# A nanobody against a translation elongation factor-like protein

Target, an archaeal translation elongation factor-like protein: MEKMNEEKNVGVVIQYFAKAQAAAVQITEGEVKVGDTLRFKGSTTDFEQEIDSMQVDRNPVQNAKAGEAVGIAVKERVRPNDKVFLVQ

Starting nanobody (the binder), numbered sequentially along its chain: QVQLQESGGGLVQAGGSLRLSCAASGSTSNIKYEGWYRQAPGKEREFVAGILSSGGQSYADSVKGRFTISRDNDTVYLQMNSLKPEDTAVYYCAAITVLGGSAFDFDKYWGQGTQVTVSS

Co-folded model of the target and the binder:
């Protein structure tokens, strides 16, 4: 049993904002909801985080679908082009 | 503010190729991500491909290996090969700008769309 928790690539980091400790993320496939666990992975990045909140145009949202960009608070630094996976 | 103008759409036979262009003008230095989206009649708009200002590329699973996004200055291209009838849609260029130092203060700009029709 090698992997019961498959991860689906659902997005990409556009930009990180260090003072806000948040990332702008483009959702590329599927849907992300508040409460989901996301993995941020890149050459210098590898962590998982349960998402407490997301914003679109400074408004809280409960989900984001492919085609939308959202702001997500992150516990660690991410970099542009880091991939975002939904941990299932 | 940013203006986007698409070109390159048209009618093509299945298996054929098209190249879409998206020329950006205006305040283009704030653009951090540009991409292509498509919408077929009666369906929601979906992501196709995008490119970061730093050059990183992203693709929807349905087009990987067939479509290639690239950028030359303020023009973003979508090369579409091995086209299928399922690729028939209006294709929209979009740009995301990030203002100031806030992750939550960004704008999205859309082009007018260009029709791609793939006949069998």
């Amino acid at each position: 049993m090698e992997k019961m928790n498959e991860e689906k690539n659902v997005g990409v980091v556009i930009q990180y904002f260090a003072k806000a400790q948040a990332a702008a993320v483009q959702i590329t496939e599927g849907e992300v909801k508040v409460g989901d666990t996301l993995r941020f992975k890149g050459s210098t990045t590898d962590f998982e985080q349960e998402i407490d909140s997301m914003q679109v145009d400074r408004n809280p949202v409960q989900n984001a679908k492919a085609g939308e960009a959202v702001g997500i608070a992150v516990k660690e630094r991410v970099r542009p082009n880091d991939k975002v996976f939904l941990v299932q | 503010q940013v203006q986007l103008q698409e070109s390159g759409g048209g009618l093509v036979q299945a298996g054929g190729s098209l190249r879409l262009s998206c020329a950006a003008s205006g305040s283009t230095s704030n653009i951090k991500y540009e991409g292509w989206y498509r919408q077929a009649p009666g369906k929601e708009r979906e992501f196709v491909a995008g490119i970061l200002s730093s050059g990183g590329q992203s693709y929807a699973d349905s087009v990987k290996g067939r479509f290639t996004i690239s950028r030359d200055n303020d023009t973003v291209y979508l090369q579409m090969n091995s086209l299928k009838p399922e690729d028939t849609a209006v294709y929209y260029c979009a740009a995301i700008t990030v203002l100031g130092g806030s992750a939550f203060d960004f704008d999205k700009y859309w082009g007018q769309g260009t029709q791609v029709t793939v006949s069998s």

The structures and outcomes here are computed predictions, and none has been measured.

## G56T+S58D+F104K

This mutant's engagement with the target is predicted to fade sharply from that of the starting design. Originally, the binder's G56 and S58 in CDR2 only graze the target, while F104 in CDR3 rests against target A22, Q55 and G71. No reliable bound arrangement emerges afterward. Lysine's charge may suit that largely nonpolar spot poorly, but any of the changes could be responsible.

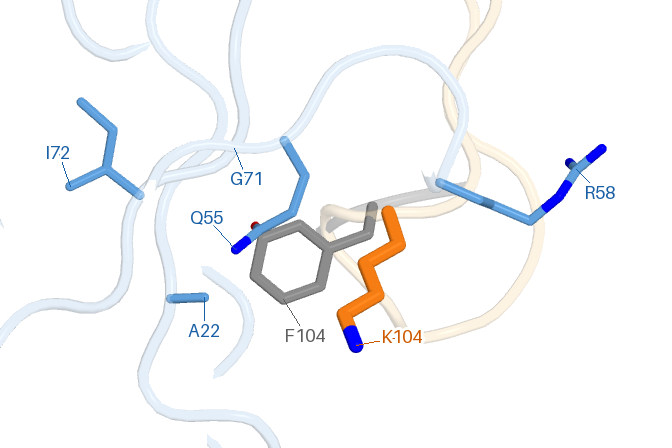
F104K beside target A22, Q55, R58 and G71, with the old side chain gray, the new one orange and target residues blue. Only one of the repeated predictions is pictured each time, with dashes for its possible hydrogen bonds; some don't hold up in repeat predictions, and the text doesn't count them.

## L52P+S58N+G101R+S102Y

Predicted binding drops steeply with these changes. The binder's L52 normally lies against target I14, P80 and N81, and its G101 and S102 skim target F17. Proline could distort CDR2, or the larger side chains could crowd CDR3; the mutant's placement is too uncertain to tell.

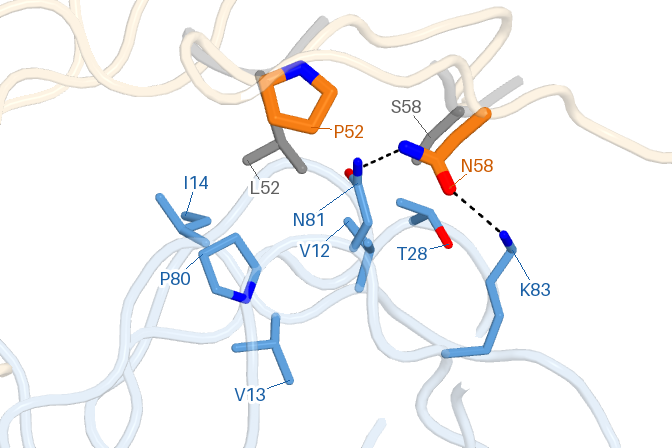
L52P and S58N near target V12, I14, P80, N81 and K83.

## L52F+I96L+F104P

These changes leave the binder about as good in the prediction, and are not kept. Its F52 additionally reaches target V12, and L96 settles against target I14 and A69. P104 meets target F17, A22 and G71 but, having no amide hydrogen, lacks F104's backbone hydrogen bond to target R58. Gains and losses may cancel.

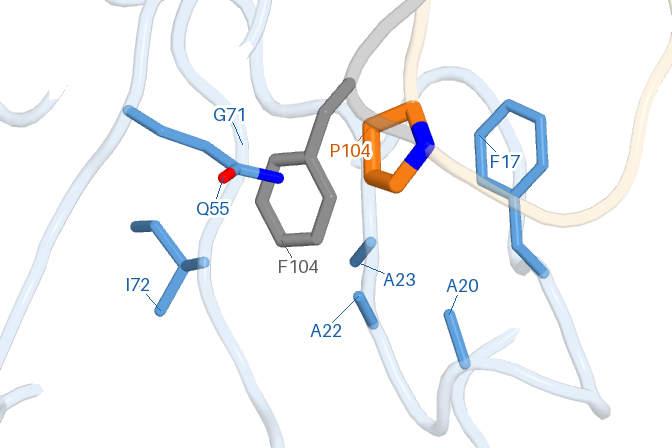
F104P among target F17, A22, Q55 and G71.

## I96F

Once I96F is made, the binder is expected to grip more loosely than the starting design. Its I96, at the base of CDR3, lightly touches target I14, Q26 and A69. With phenylalanine there, no dependable bound position is found, suggesting that these surroundings do not readily accommodate the ring.

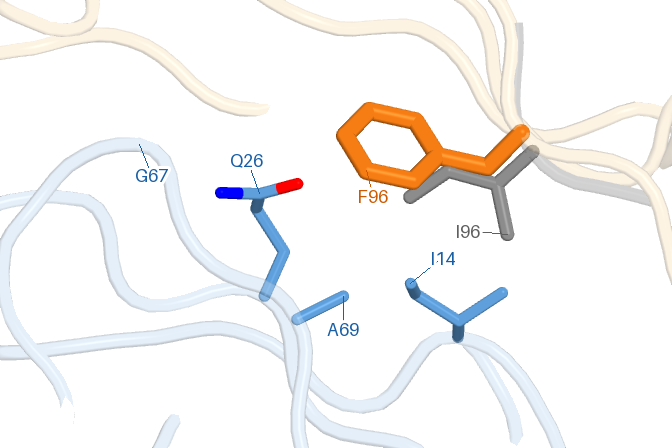
I96F near target I14, Q26, G67 and A69.

## Y33L+F104G

Versus the starting design, this mutant is predicted to bind better, and it becomes the best design so far. In CDR1, L33 keeps tyrosine's contacts with target I14 and Q26 but lets go of V12. G104 gives up the ring's packing, and the backbone hydrogen bond moves from target R58 to D57. The binder's K32 and F47 now reach target I14 and Q26, respectively, so shedding bulk may let it seat more closely.

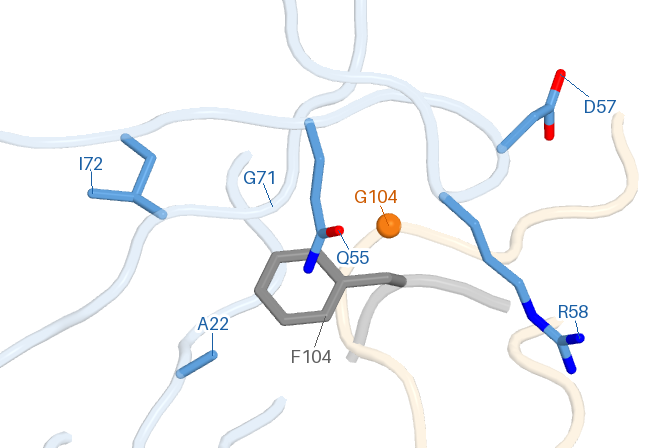
F104G near target A22, Q55, D57 and R58.

## S58R+I96L+D105G

This mutant's engagement likely fades relative to the best design so far. The binder's new R58 hydrogen-bonds to target N81, and L96 presses on target I14 and A69. However, G105 forfeits aspartate's salt bridge to the target's R58, and the binder's L33 and F47 slip off target I14 and Q26. The new bonds apparently do not repay these losses.

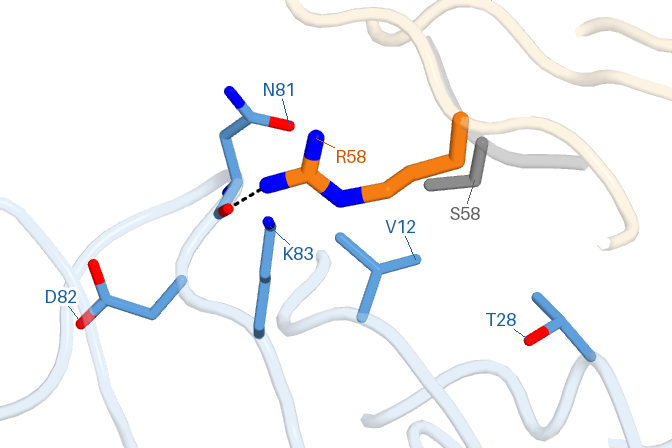
The binder's S58R near target V12, N81 and K83.

## G101E

With G101E, predicted binding goes up, and the change is carried forward. Glycine brushes target F17 and A20; glutamate does the same and also approaches target K19. Attraction to that lysine is plausible, but no salt bridge appears, and such light contacts do not fully explain the gain.

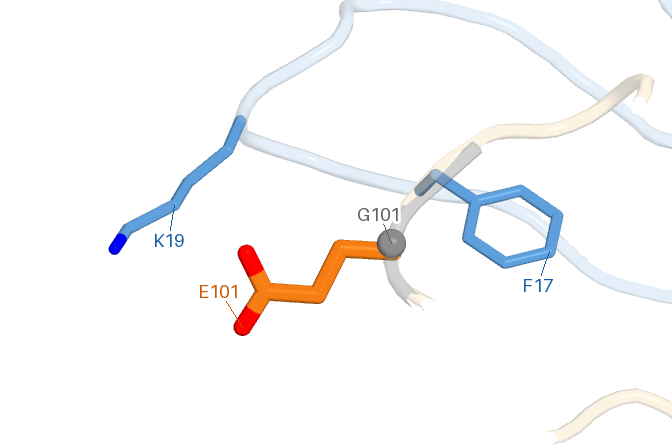
G101E beside target F17 and K19.

## S102D+A103L+F106W

These changes make for a stronger binder in the prediction, and all are retained. D102 brings another negative charge near target K19, while L103 keeps alanine's contacts with target F17 and A22 and extends to Q55 and G71. W106 stays on target V70, trading A69 for F17 and A24. Broader nonpolar coverage may outweigh the loss of G104's backbone bond to target D57.

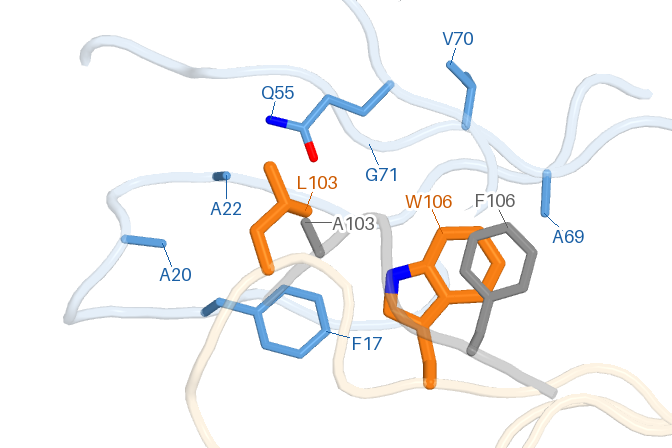
A103L and F106W near target F17, A22, Q55, V70 and G71.

## Q57T+G100D+W106F

Once these changes are made, the binder is expected to grip more tightly, giving a new best design so far. Its T57 and D100 remain marginal contacts, while the restored F106 covers target F17, A24, A69 and V70. CDR3 seems to resettle: L103 withdraws from target F17, A22 and Q55, while I96, D102 and D105 close against target I14, K19 and R58, respectively. No single change can be credited.

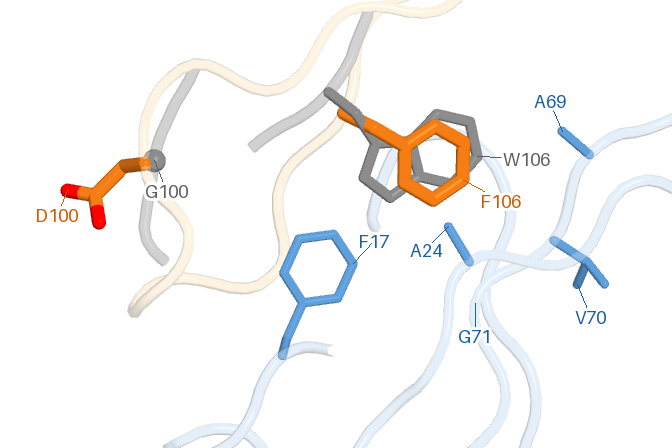
W106F and G100D near target F17, A24, A69 and V70.

## S54D+F106W

Versus the best design so far, this mutant is predicted to bind equally well, and it is set aside. The binder's position 54, previously clear of the target, now just reaches its P80 and N81. W106 exchanges target A69 for G71, and D105 loses its packing against target R58, which suggests a rearrangement with little net benefit.

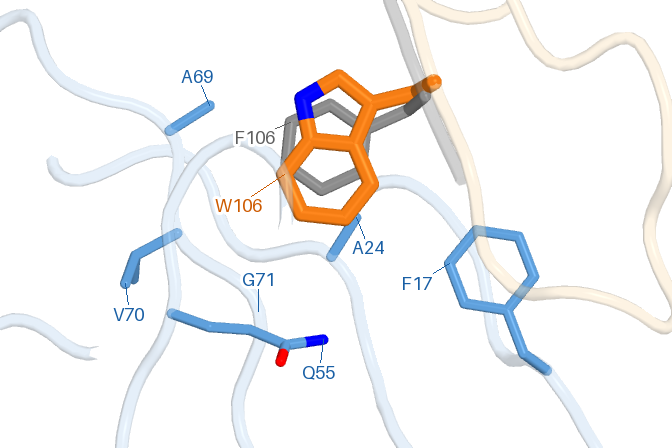
F106W near target F17, A24, A69, V70 and G71.

## F106W

With this change alone, engagement likely remains steady, so phenylalanine stays. Tryptophan preserves the contacts with target F17, A24, A69 and V70 and adds G71. The binder's D102 gains a backbone hydrogen bond to target A20, but D105 again loosens from target R58. This nonpolar patch appears to accept either ring.

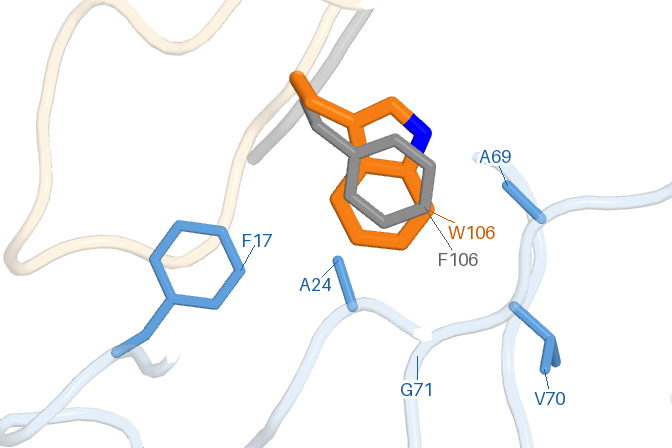
F106W against target F17, A24, A69, V70 and G71.

## L33I+D100N+L103Y

Here predicted binding falls a long way. The binder's I33 holds target I14 but misses Q26, and its I96 also leaves I14. N100 and Y103 lose their predecessors' faint contacts with target F17 and A20. Isoleucine branches nearer the backbone than leucine and may fit less well, though the lost negative charge or the bulky tyrosine could also matter.

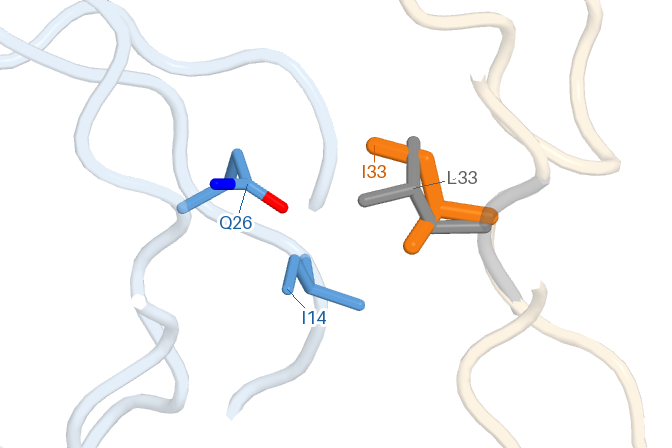
L33I beside target I14 and Q26.

## T57S+D102T+G104P

These changes leave the binder's predicted strength about the same, and are dropped. Its S57 stays peripheral, and T102 keeps only a glancing contact with target K19. P104 lies on target F17 and A20, which glycine only skims, while F106 comes off F17. One contact with that ring may simply substitute for another.

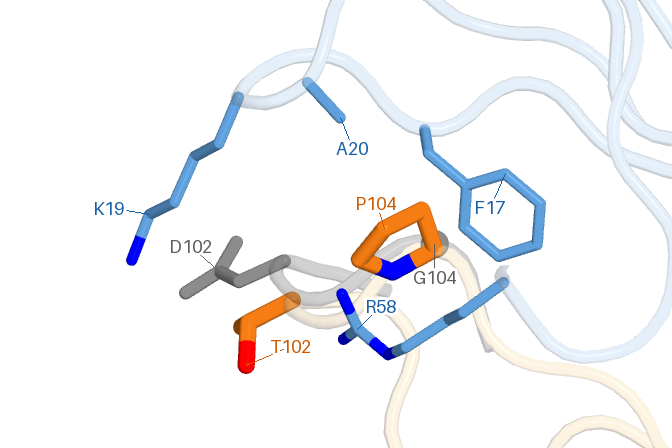
G104P and D102T near target F17, K19 and A20.

## T57I+S58A+D105N+D107E

Once these changes are made, the expected grip is about as tight as before, and none is adopted. The binder's I57 and A58 hardly meet the target, and E107, like D107, makes no lasting contact. N105 loses the salt bridge to target R58 yet still rests against it, hinting that contact matters more there than charge.

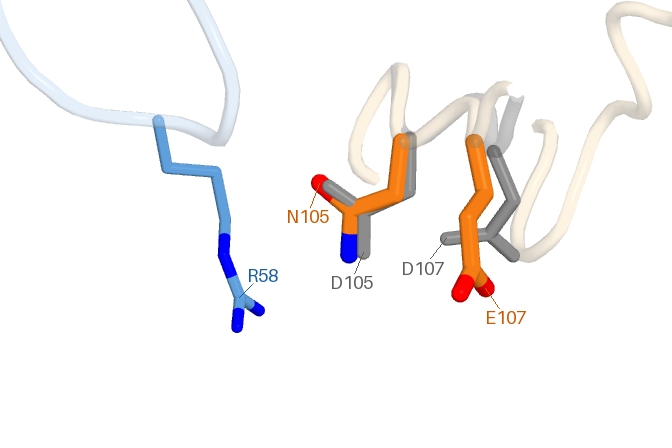
D105N and D107E near target R58.

## E34M+I96F+D105L+F106W

Versus the best design so far, this mutant is predicted to bind better, and it takes over. The binder's F96 extends isoleucine's contact with target I14 to A24 and A69, while W106 leaves A24 but retains F17, A69 and V70. L105 packs against target R58 without a salt bridge, and K108 gains a hydrogen bond to target Q26. Position 34 remains out of steady contact.

I96F alone was unfavorable in the starting design, so the accompanying or intervening changes probably help accommodate the ring.

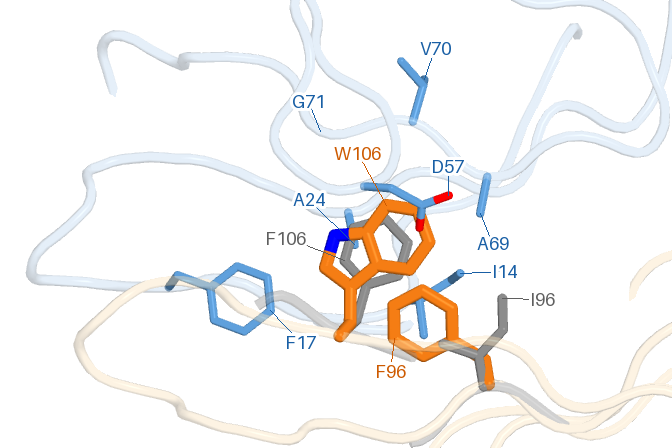
F106W and I96F near target I14, F17, A24, A69 and V70.

## T57F+F96Y+G104V+L105S

This mutant's engagement likely fades dramatically, and it is discarded. The binder's Y96 hydrogen-bonds to target Q26 but abandons I14 and A24, while K108 loses its own bond to Q26. V104 moves onto target F17 as W106 leaves it, and S105 no longer lies against target R58. Despite a new backbone bond from F57 to target K83, the disrupted packing seems to dominate.

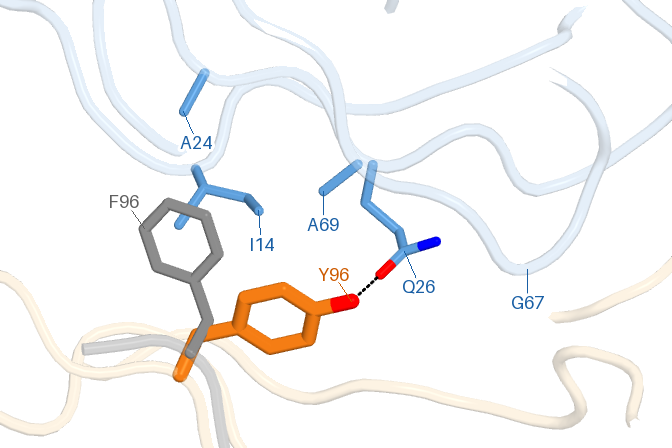
F96Y near target I14, A24, Q26 and A69.

## The best design overall

The mutant completed by E34M+I96F+D105L+F106W is predicted to bind far better than the start, with a confidently modelled interface. It also carries Y33L, Q57T, G100D, G101E, S102D, A103L and F104G.

Final sequence: QVQLQESGGGLVQAGGSLRLSCAASGSTSNIKLMGWYRQAPGKEREFVAGILSSGGTSYADSVKGRFTISRDNDTVYLQMNSLKPEDTAVYYCAAFTVLDEDLGLWDKYWGQGTQVTVSS

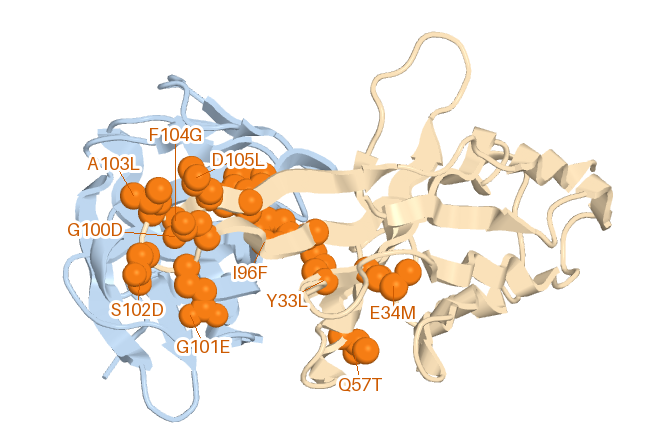
The final complex, with the target pale blue, the binder pale orange and side chains that differ from the start as orange spheres.

## What this target wants from a binder

The predictions favor nonpolar coverage of the target's strands, especially I14, F17, A24, A69 and V70. The binder supplies leucines at 33 and 52, valine at 98 and either phenylalanine or tryptophan at 106. Phenylalanine suits 96 only in the remodelled binder. Framework F47 packs against target Q26 and T28, while Y37 and K108 hydrogen-bond to Q26.

Around this core, the predictions favor acidic side chains near target K19. E101 is the only gain isolated to one change, and D102 forms a salt bridge to that lysine in the final design, as the binder's E44 does to target K65. Position 105 seems to need a side chain that can lie against target R58, charged or not. At 104, glycine is favored and proline tolerated.

The predictions discourage trading packing around target I14 for extra hydrogen bonds. Isoleucine at 33, proline at 52, tyrosine at 96, lysine or valine at 104, and glycine or serine at 105 also warrant caution, though each appears only alongside other changes.